Mutating a helical minibinder against a flavodoxin-like protein

The target, a flavodoxin-like domain-containing protein: MKALVAYFSASGSTGRVARTIAEVTGGELFEIKPETEYKPADLNWNDPKSRSSVEMNDEKSRPAIAGKVEDMARYDTVFVGFPIWWYQAPRIIETFLESYDFAGKTVVPFATSGGSPLGKTESILKKLCPPETKWLPGKRLSSRESAASVHKWIASLGL

The 64-residue starting binder: DLEDITEEEMERLMRENLTKEERNFFYDNIENYLEAGDYSEEEKKRLMKEQFEAYLEKVKKKKQ

The site consists mostly of target loops: around Ala10 and Ser11, from Lys39 to Asn46, from Ile84 to Tyr87, and from Ser113 to Ser116. The binder lays its second helix across them, while its third helix reaches target Trp45 and Asn46. All structures and binding effects here are computed, and none of these binders has been made or assayed. Each variant is built on and compared with the reference, the best design so far.

1. N24F+Y27R+I30L+D38G alters the starting binder, whose Asn24 rests on target Gly115 and Ser116 and whose Tyr27 meets target Gly114. Its Ile30 grazes target Trp45, and its Asp38 makes no lasting contact. The set is predicted to be tolerated, without gain, and is not kept. Binder Phe24 adds target Tyr87 and Pro117 while Arg27 leaves the interface, changes that may cancel.

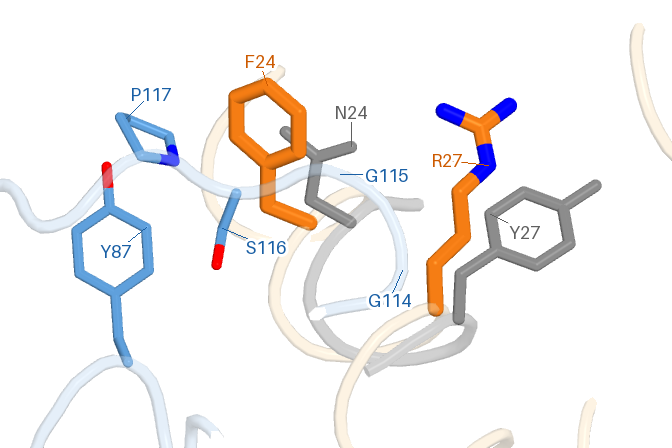
N24F and Y27R near target Tyr87 and Gly114 to Pro117, with old side chains gray, new ones orange and target residues blue. In every panel, a dashed line is a polar contact in that particular model; a bond that most other predictions lack is treated as absent in the text.

2. E21Y+N24L+N32L+E35S again replaces binder Asn24, along with Glu21, whose backbone hydrogen-bonds to target Tyr87; Asn32, bonded to the target Ile84 backbone; and Glu35, which brushes target Ser11. Predicted binding is about unchanged, and the reference stays. Binder Tyr21 keeps the backbone bond, while Leu32 trades a hydrogen bond for packing against target Trp85, apparently an even exchange.

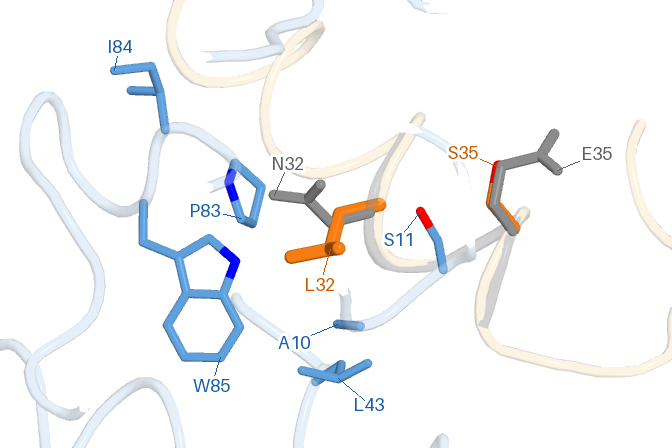
N32L and E35S near target Ser11, Ile84 and Trp85.

3. N17Y+E21R+F25H changes binder Asn17, off the interface; Glu21, at target Tyr87; and Phe25, which sits against target Trp45, Trp86 and Tyr87. This variant is predicted to bind far more tightly and becomes the reference. Binder Arg21 now also leans on target Tyr87, His25 keeps the aromatic neighbours, and Tyr17 stays clear. Farther along, binder Glu31 engages target Ser11 and Ser13. The helix may be better seated, but no single mutation can be credited.

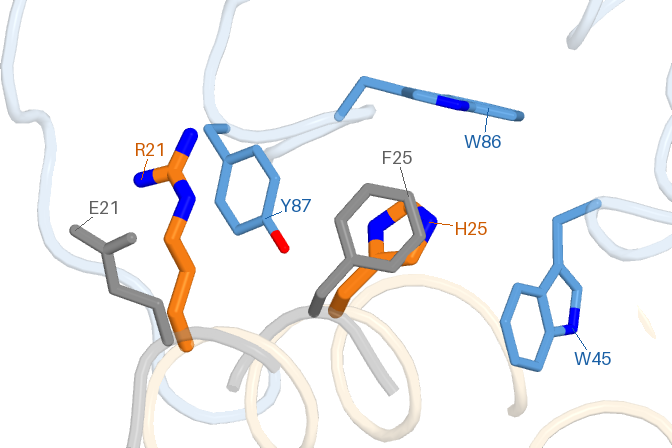
F25H and E21R with target Trp45, Trp86 and Tyr87.

4. R21L+D28F+N29W replaces binder Arg21, on target Tyr87; Asn29, on target Trp45; and Asp28, which hydrogen-bonds to the target's Gly114 to Ser116 backbone and Ser116 side chain. The modelled interface deteriorates severely, and no reliable pose remains. A carboxylate suits a loop of backbone amides, and phenylalanine cannot make those bonds, so D28F is a plausible cause.

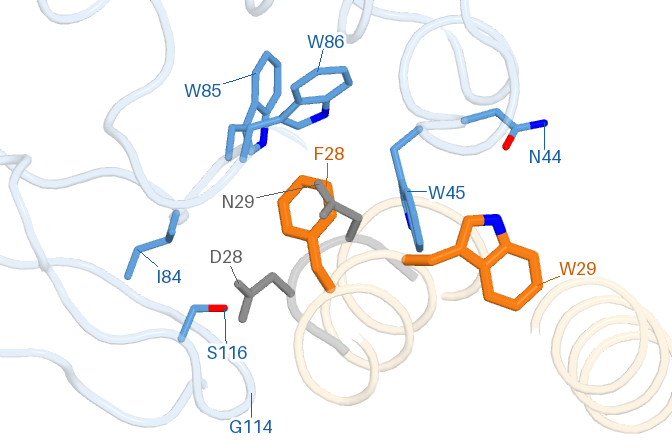
D28F and N29W among target Trp45, Trp85, Trp86, Gly114 and Ser116.

5. Y27F+N29M+N32D+E53L changes binder Tyr27, Asn29 and Asn32, which touch target Gly114, Trp45 and Ala10 respectively, and the binder's noncontacting Glu53. The result is a better predicted binder, and all four mutations pass into the reference. Binder Met29 spans target Trp45, Trp85 and Trp86, while binder Asp32 hydrogen-bonds to target Trp85 and to both backbone and side chain of target Ser11. Flexible hydrophobic packing and a charged acceptor probably both help, though neither is isolated.

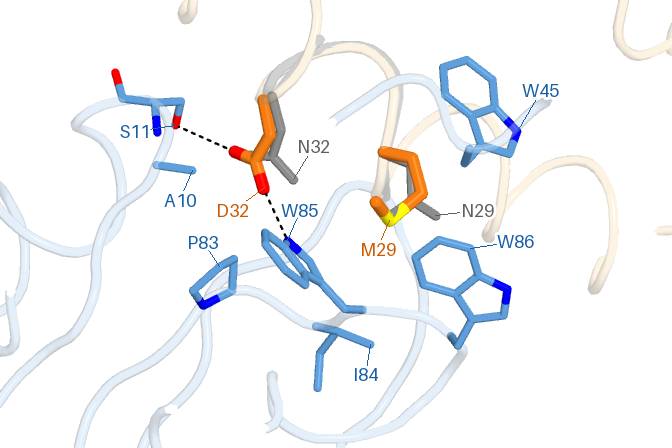
N32D and N29M with target Ala10, Ser11, Trp45, Trp85 and Trp86.

6. R21Y+N24S+E31Y+Y55L alters binder Arg21, on target Tyr87; Asn24, on target Gly115 and Ser116; Glu31, at target Ser11 and Ser13; and Tyr55, on target Trp45 and Asn46. The variant is predicted to bind more weakly. Binder Ser24 gains hydrogen bonds to target Tyr87 and Ser116, but position 31 loses its bond to target Ser13 and position 55 withdraws from target Trp45. These losses seem to outweigh the gain.

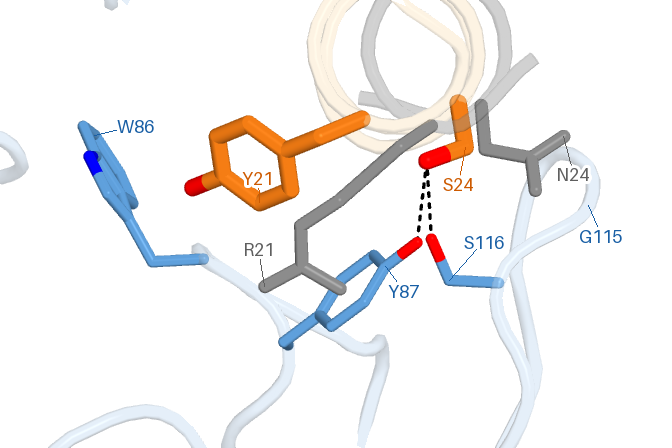
N24S and R21Y beside target Trp86, Tyr87, Gly115 and Ser116.

7. N24D+I30T+A54E changes binder Asn24, at target Gly115 and Ser116; Ile30, now against target Trp45; and Ala54, just within reach of target Asn46. The modelled interface holds about level, and the reference stands. Binder Thr30 hydrogen-bonds to target Trp45 and Glu54 meets target Asn46, gains perhaps offset by contacts lost at target Gly114 and Ser116.

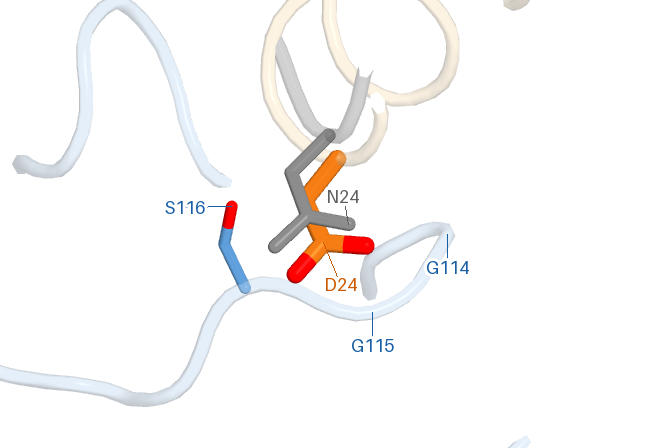
N24D with target Gly114, Gly115 and Ser116.

8. F26V+E31M+K58Q replaces binder Phe26, against target Trp45; Glu31, at target Ser11 and Ser13; and Lys58, which skims target Trp45 and Asn46. The combination is predicted to be very damaging. Although binder Gln58 bonds to target Asn46, Met31 finds no stable partner, and binder His25 shifts off target Trp45, which the smaller Val26 still touches. Losing the glutamate and thinning the cover on that tryptophan are both plausible causes.

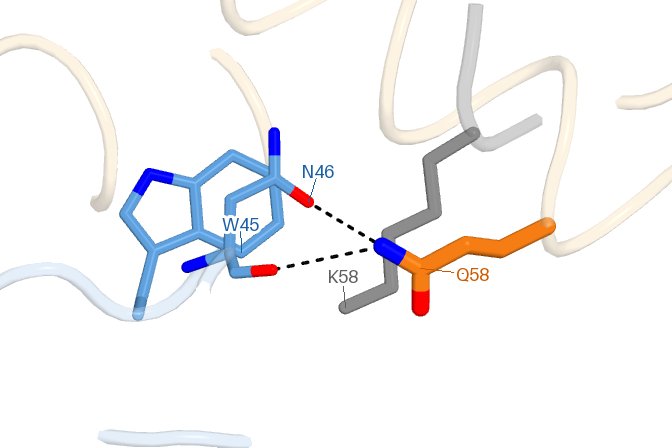
K58Q next to target Trp45 and Asn46.

9. R21E+H25F+F27R+M29H changes binder Arg21, His25 and Met29, which together cover target Trp45 and Trp85 to Tyr87, and binder Phe27, on target Gly114. The mutations are predicted to be tolerated but bring no advantage and are not retained. Binder Phe25 and His29 keep the same aromatic partners, and His29 adds a bond to the target Trp86 backbone. This patch appears to accept several ways of filling it.

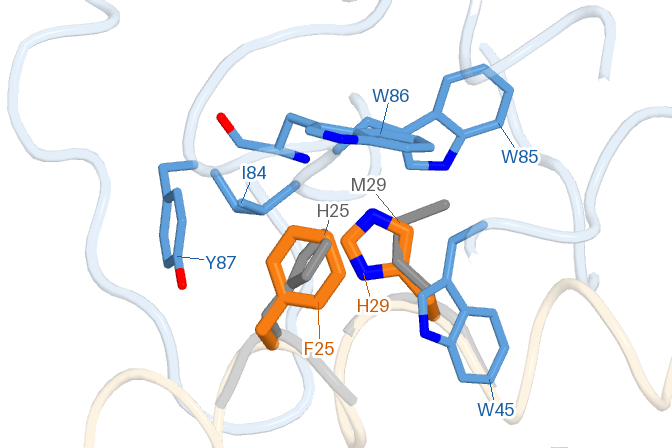
M29H and H25F among target Trp45 and Ile84 to Tyr87.

10. R21E+H25F+I30L+D32N repeats two of those mutations at the aromatic patch. It also alters binder Ile30, on target Trp45, and Asp32, bonded to target Ser11 and Trp85. This is a far poorer predicted binder. Its Asn32 bonds to the target Ile84 backbone instead, its Glu31 leaves target Ser11 and Ser13, and its Leu30 only grazes target Trp45. Since the other mutations appear in neutral variants 1 and 9, suspicion falls on losing the carboxylate at 32.

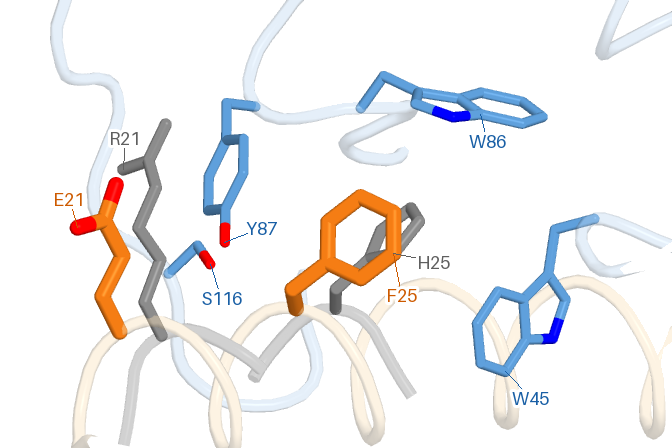
H25F and R21E with target Trp45, Trp86, Tyr87 and Ser116.

11. R21L+F26L+D28Y+Y55T replaces binder Arg21, on target Tyr87; Phe26 and Tyr55, both on target Trp45; and Asp28, bonded to target Gly114 to Ser116. Binding is predicted to be much weaker, with no dependable placement of the binder. As in variant 4, an aromatic ring at 28 probably cannot satisfy the loop, though smaller side chains around target Trp45 may contribute.

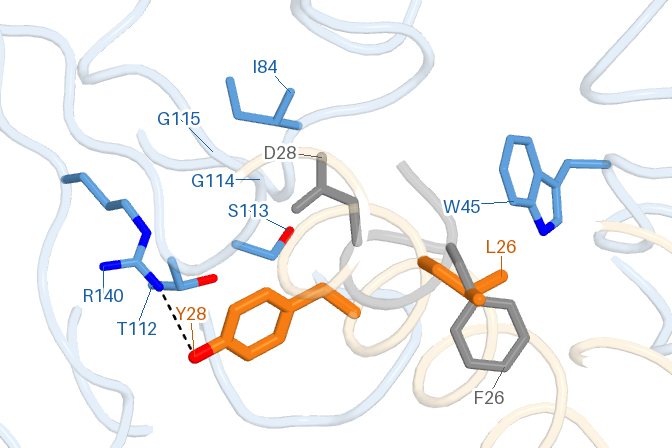
D28Y and F26L near target Trp45, Ile84 and Thr112 to Gly115.

12. F27P+M29H+A54E changes binder Phe27, on target Gly114; Met29, among the target tryptophans; and Ala54, at the edge of target Asn46. The modelled interface deteriorates sharply, leaving no trustworthy pose. M29H and A54E each occur in neutral variants, which implicates the proline. Lacking an amide hydrogen, it may distort the helix just before binder Asp28.

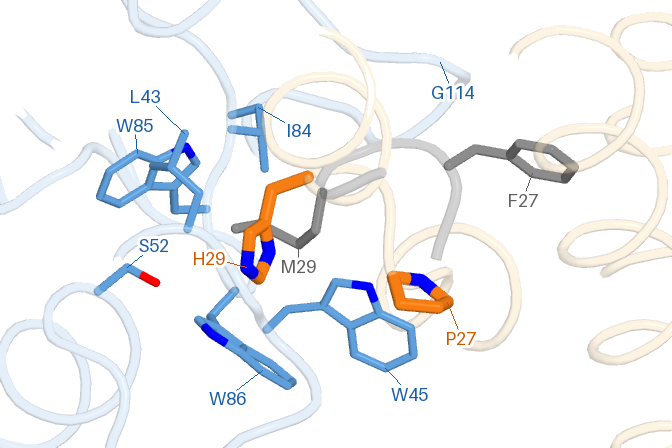
M29H and F27P with target Trp45, Trp85, Trp86 and Gly114.

13. R21E+N24D+I30T+A36M alters binder Arg21, Asn24 and Ile30, at target Tyr87, Gly115 to Ser116, and Trp45 respectively, and binder Ala36, against target Pro40. The variant is predicted to bind far more weakly. Binder Met36 reaches target Ala10 and Leu43 as well as Pro40, but contacts slip at target Ser11 and Gly114. The other mutations are tolerated in variants 7 and 9, so methionine's bulk may displace the helix, although the combined negative charge could also matter.

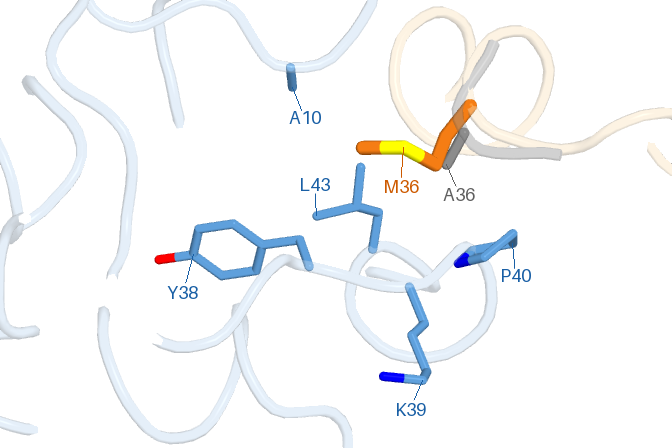
A36M beside target Ala10, Pro40 and Leu43.

14. R21E+N24A+D32Q+A54E revisits binder Arg21, Asn24 and Ala54, beside target Tyr87, Gly115 and Asn46 respectively, and binder Asp32, the partner of target Ala10, Ser11 and Trp85. The set is predicted to be damaging. Binder Gln32 still bonds to the target Ser11 and Trp85 side chains but misses the Ser11 backbone. A longer, neutral amide seems only a partial substitute for aspartate.

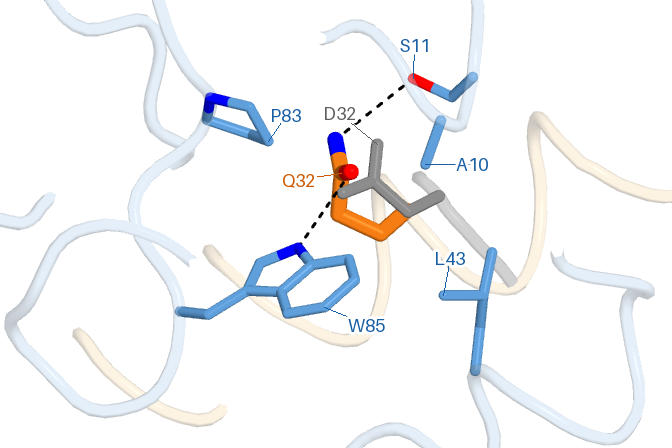
D32Q with target Ala10, Ser11, Pro83 and Trp85.

15. R21E+F26L+D28T+A54Q replaces binder Asp28, at the target's Gly114 to Ser116 loop, together with binder Arg21, Phe26 and Ala54, next to target Tyr87, Trp45 and Asn46 respectively. A much poorer predicted binder results, and its position is uncertain. Threonine can hydrogen-bond, but it is uncharged and probably too short to do the aspartate's work.

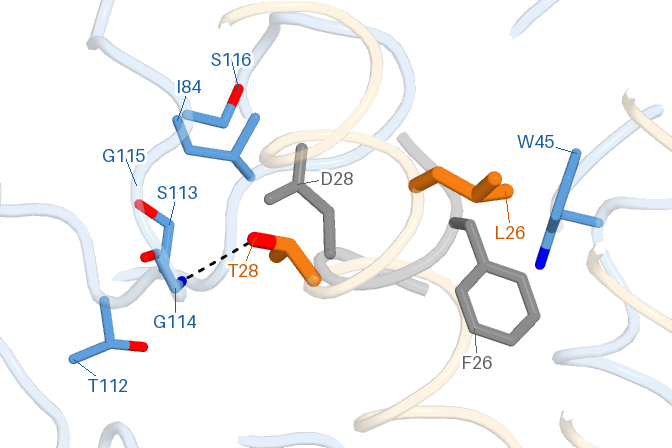
D28T and F26L near target Trp45, Ile84 and Thr112 to Ser116.

16. R21E+D28H+D32N changes binder Arg21, on target Tyr87; Asp28, bonded to target Gly114 to Ser116; and Asp32, bonded to target Ser11 and Trp85. These mutations are predicted to be severely damaging, and no credible pose emerges. Removing both carboxylates presumably releases the helix from its polar anchors.

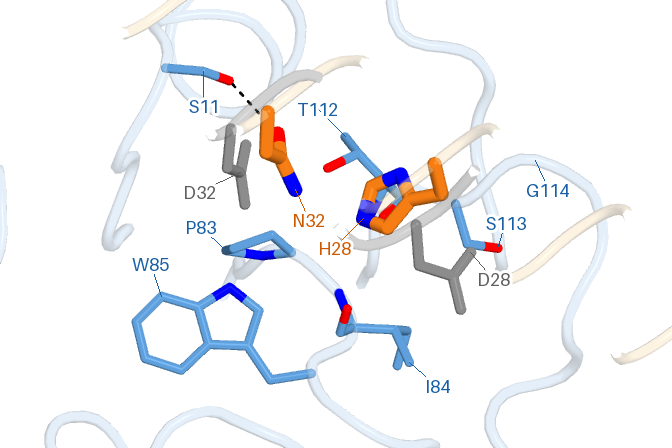
D28H and D32N among target Ser11, Ile84, Trp85 and Gly114.

The best design is variant 5, which carries N17Y+E21R+F25H+Y27F+N29M+N32D+E53L. Its interface is modelled with confidence, and it is predicted to bind far more tightly than the starting binder.

Its sequence: DLEDITEEEMERLMREYLTKRERNHFFDMIEDYLEAGDYSEEEKKRLMKEQFLAYLEKVKKKKQ

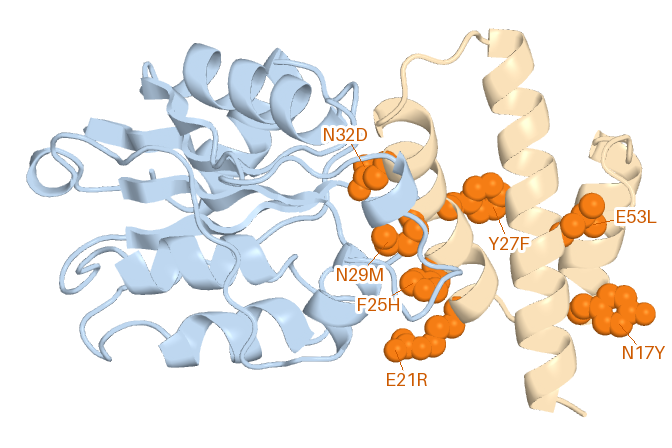
The final complex, with the target pale blue, the binder pale orange and side chains that differ from the start as orange spheres.

Because mutations come in groups, preferences at single positions are inferences. The predictions favor an unbroken binder helix that offers carboxylates to the target's polar groups: Asp28 to target Gly114 to Ser116, Asp32 to target Ser11 and Trp85, and Glu31 to target Ser13. The case is strongest for Asp28, since every variant lacking it loses a reliable pose.

They also favor covering the target's aromatic patch, with histidine or phenylalanine at binder position 25, methionine or histidine at 29, and aromatic rings at 26 and 55 against target Trp45. Binder positions 21, 24, 27 and 30 are more permissive. The changes to avoid are replacing Asp28, exchanging the carboxylate at 31 or 32 for a neutral group, shrinking 26 or 55, putting proline within the helix and, probably, adding bulk at 36, where alanine fits against target Pro40.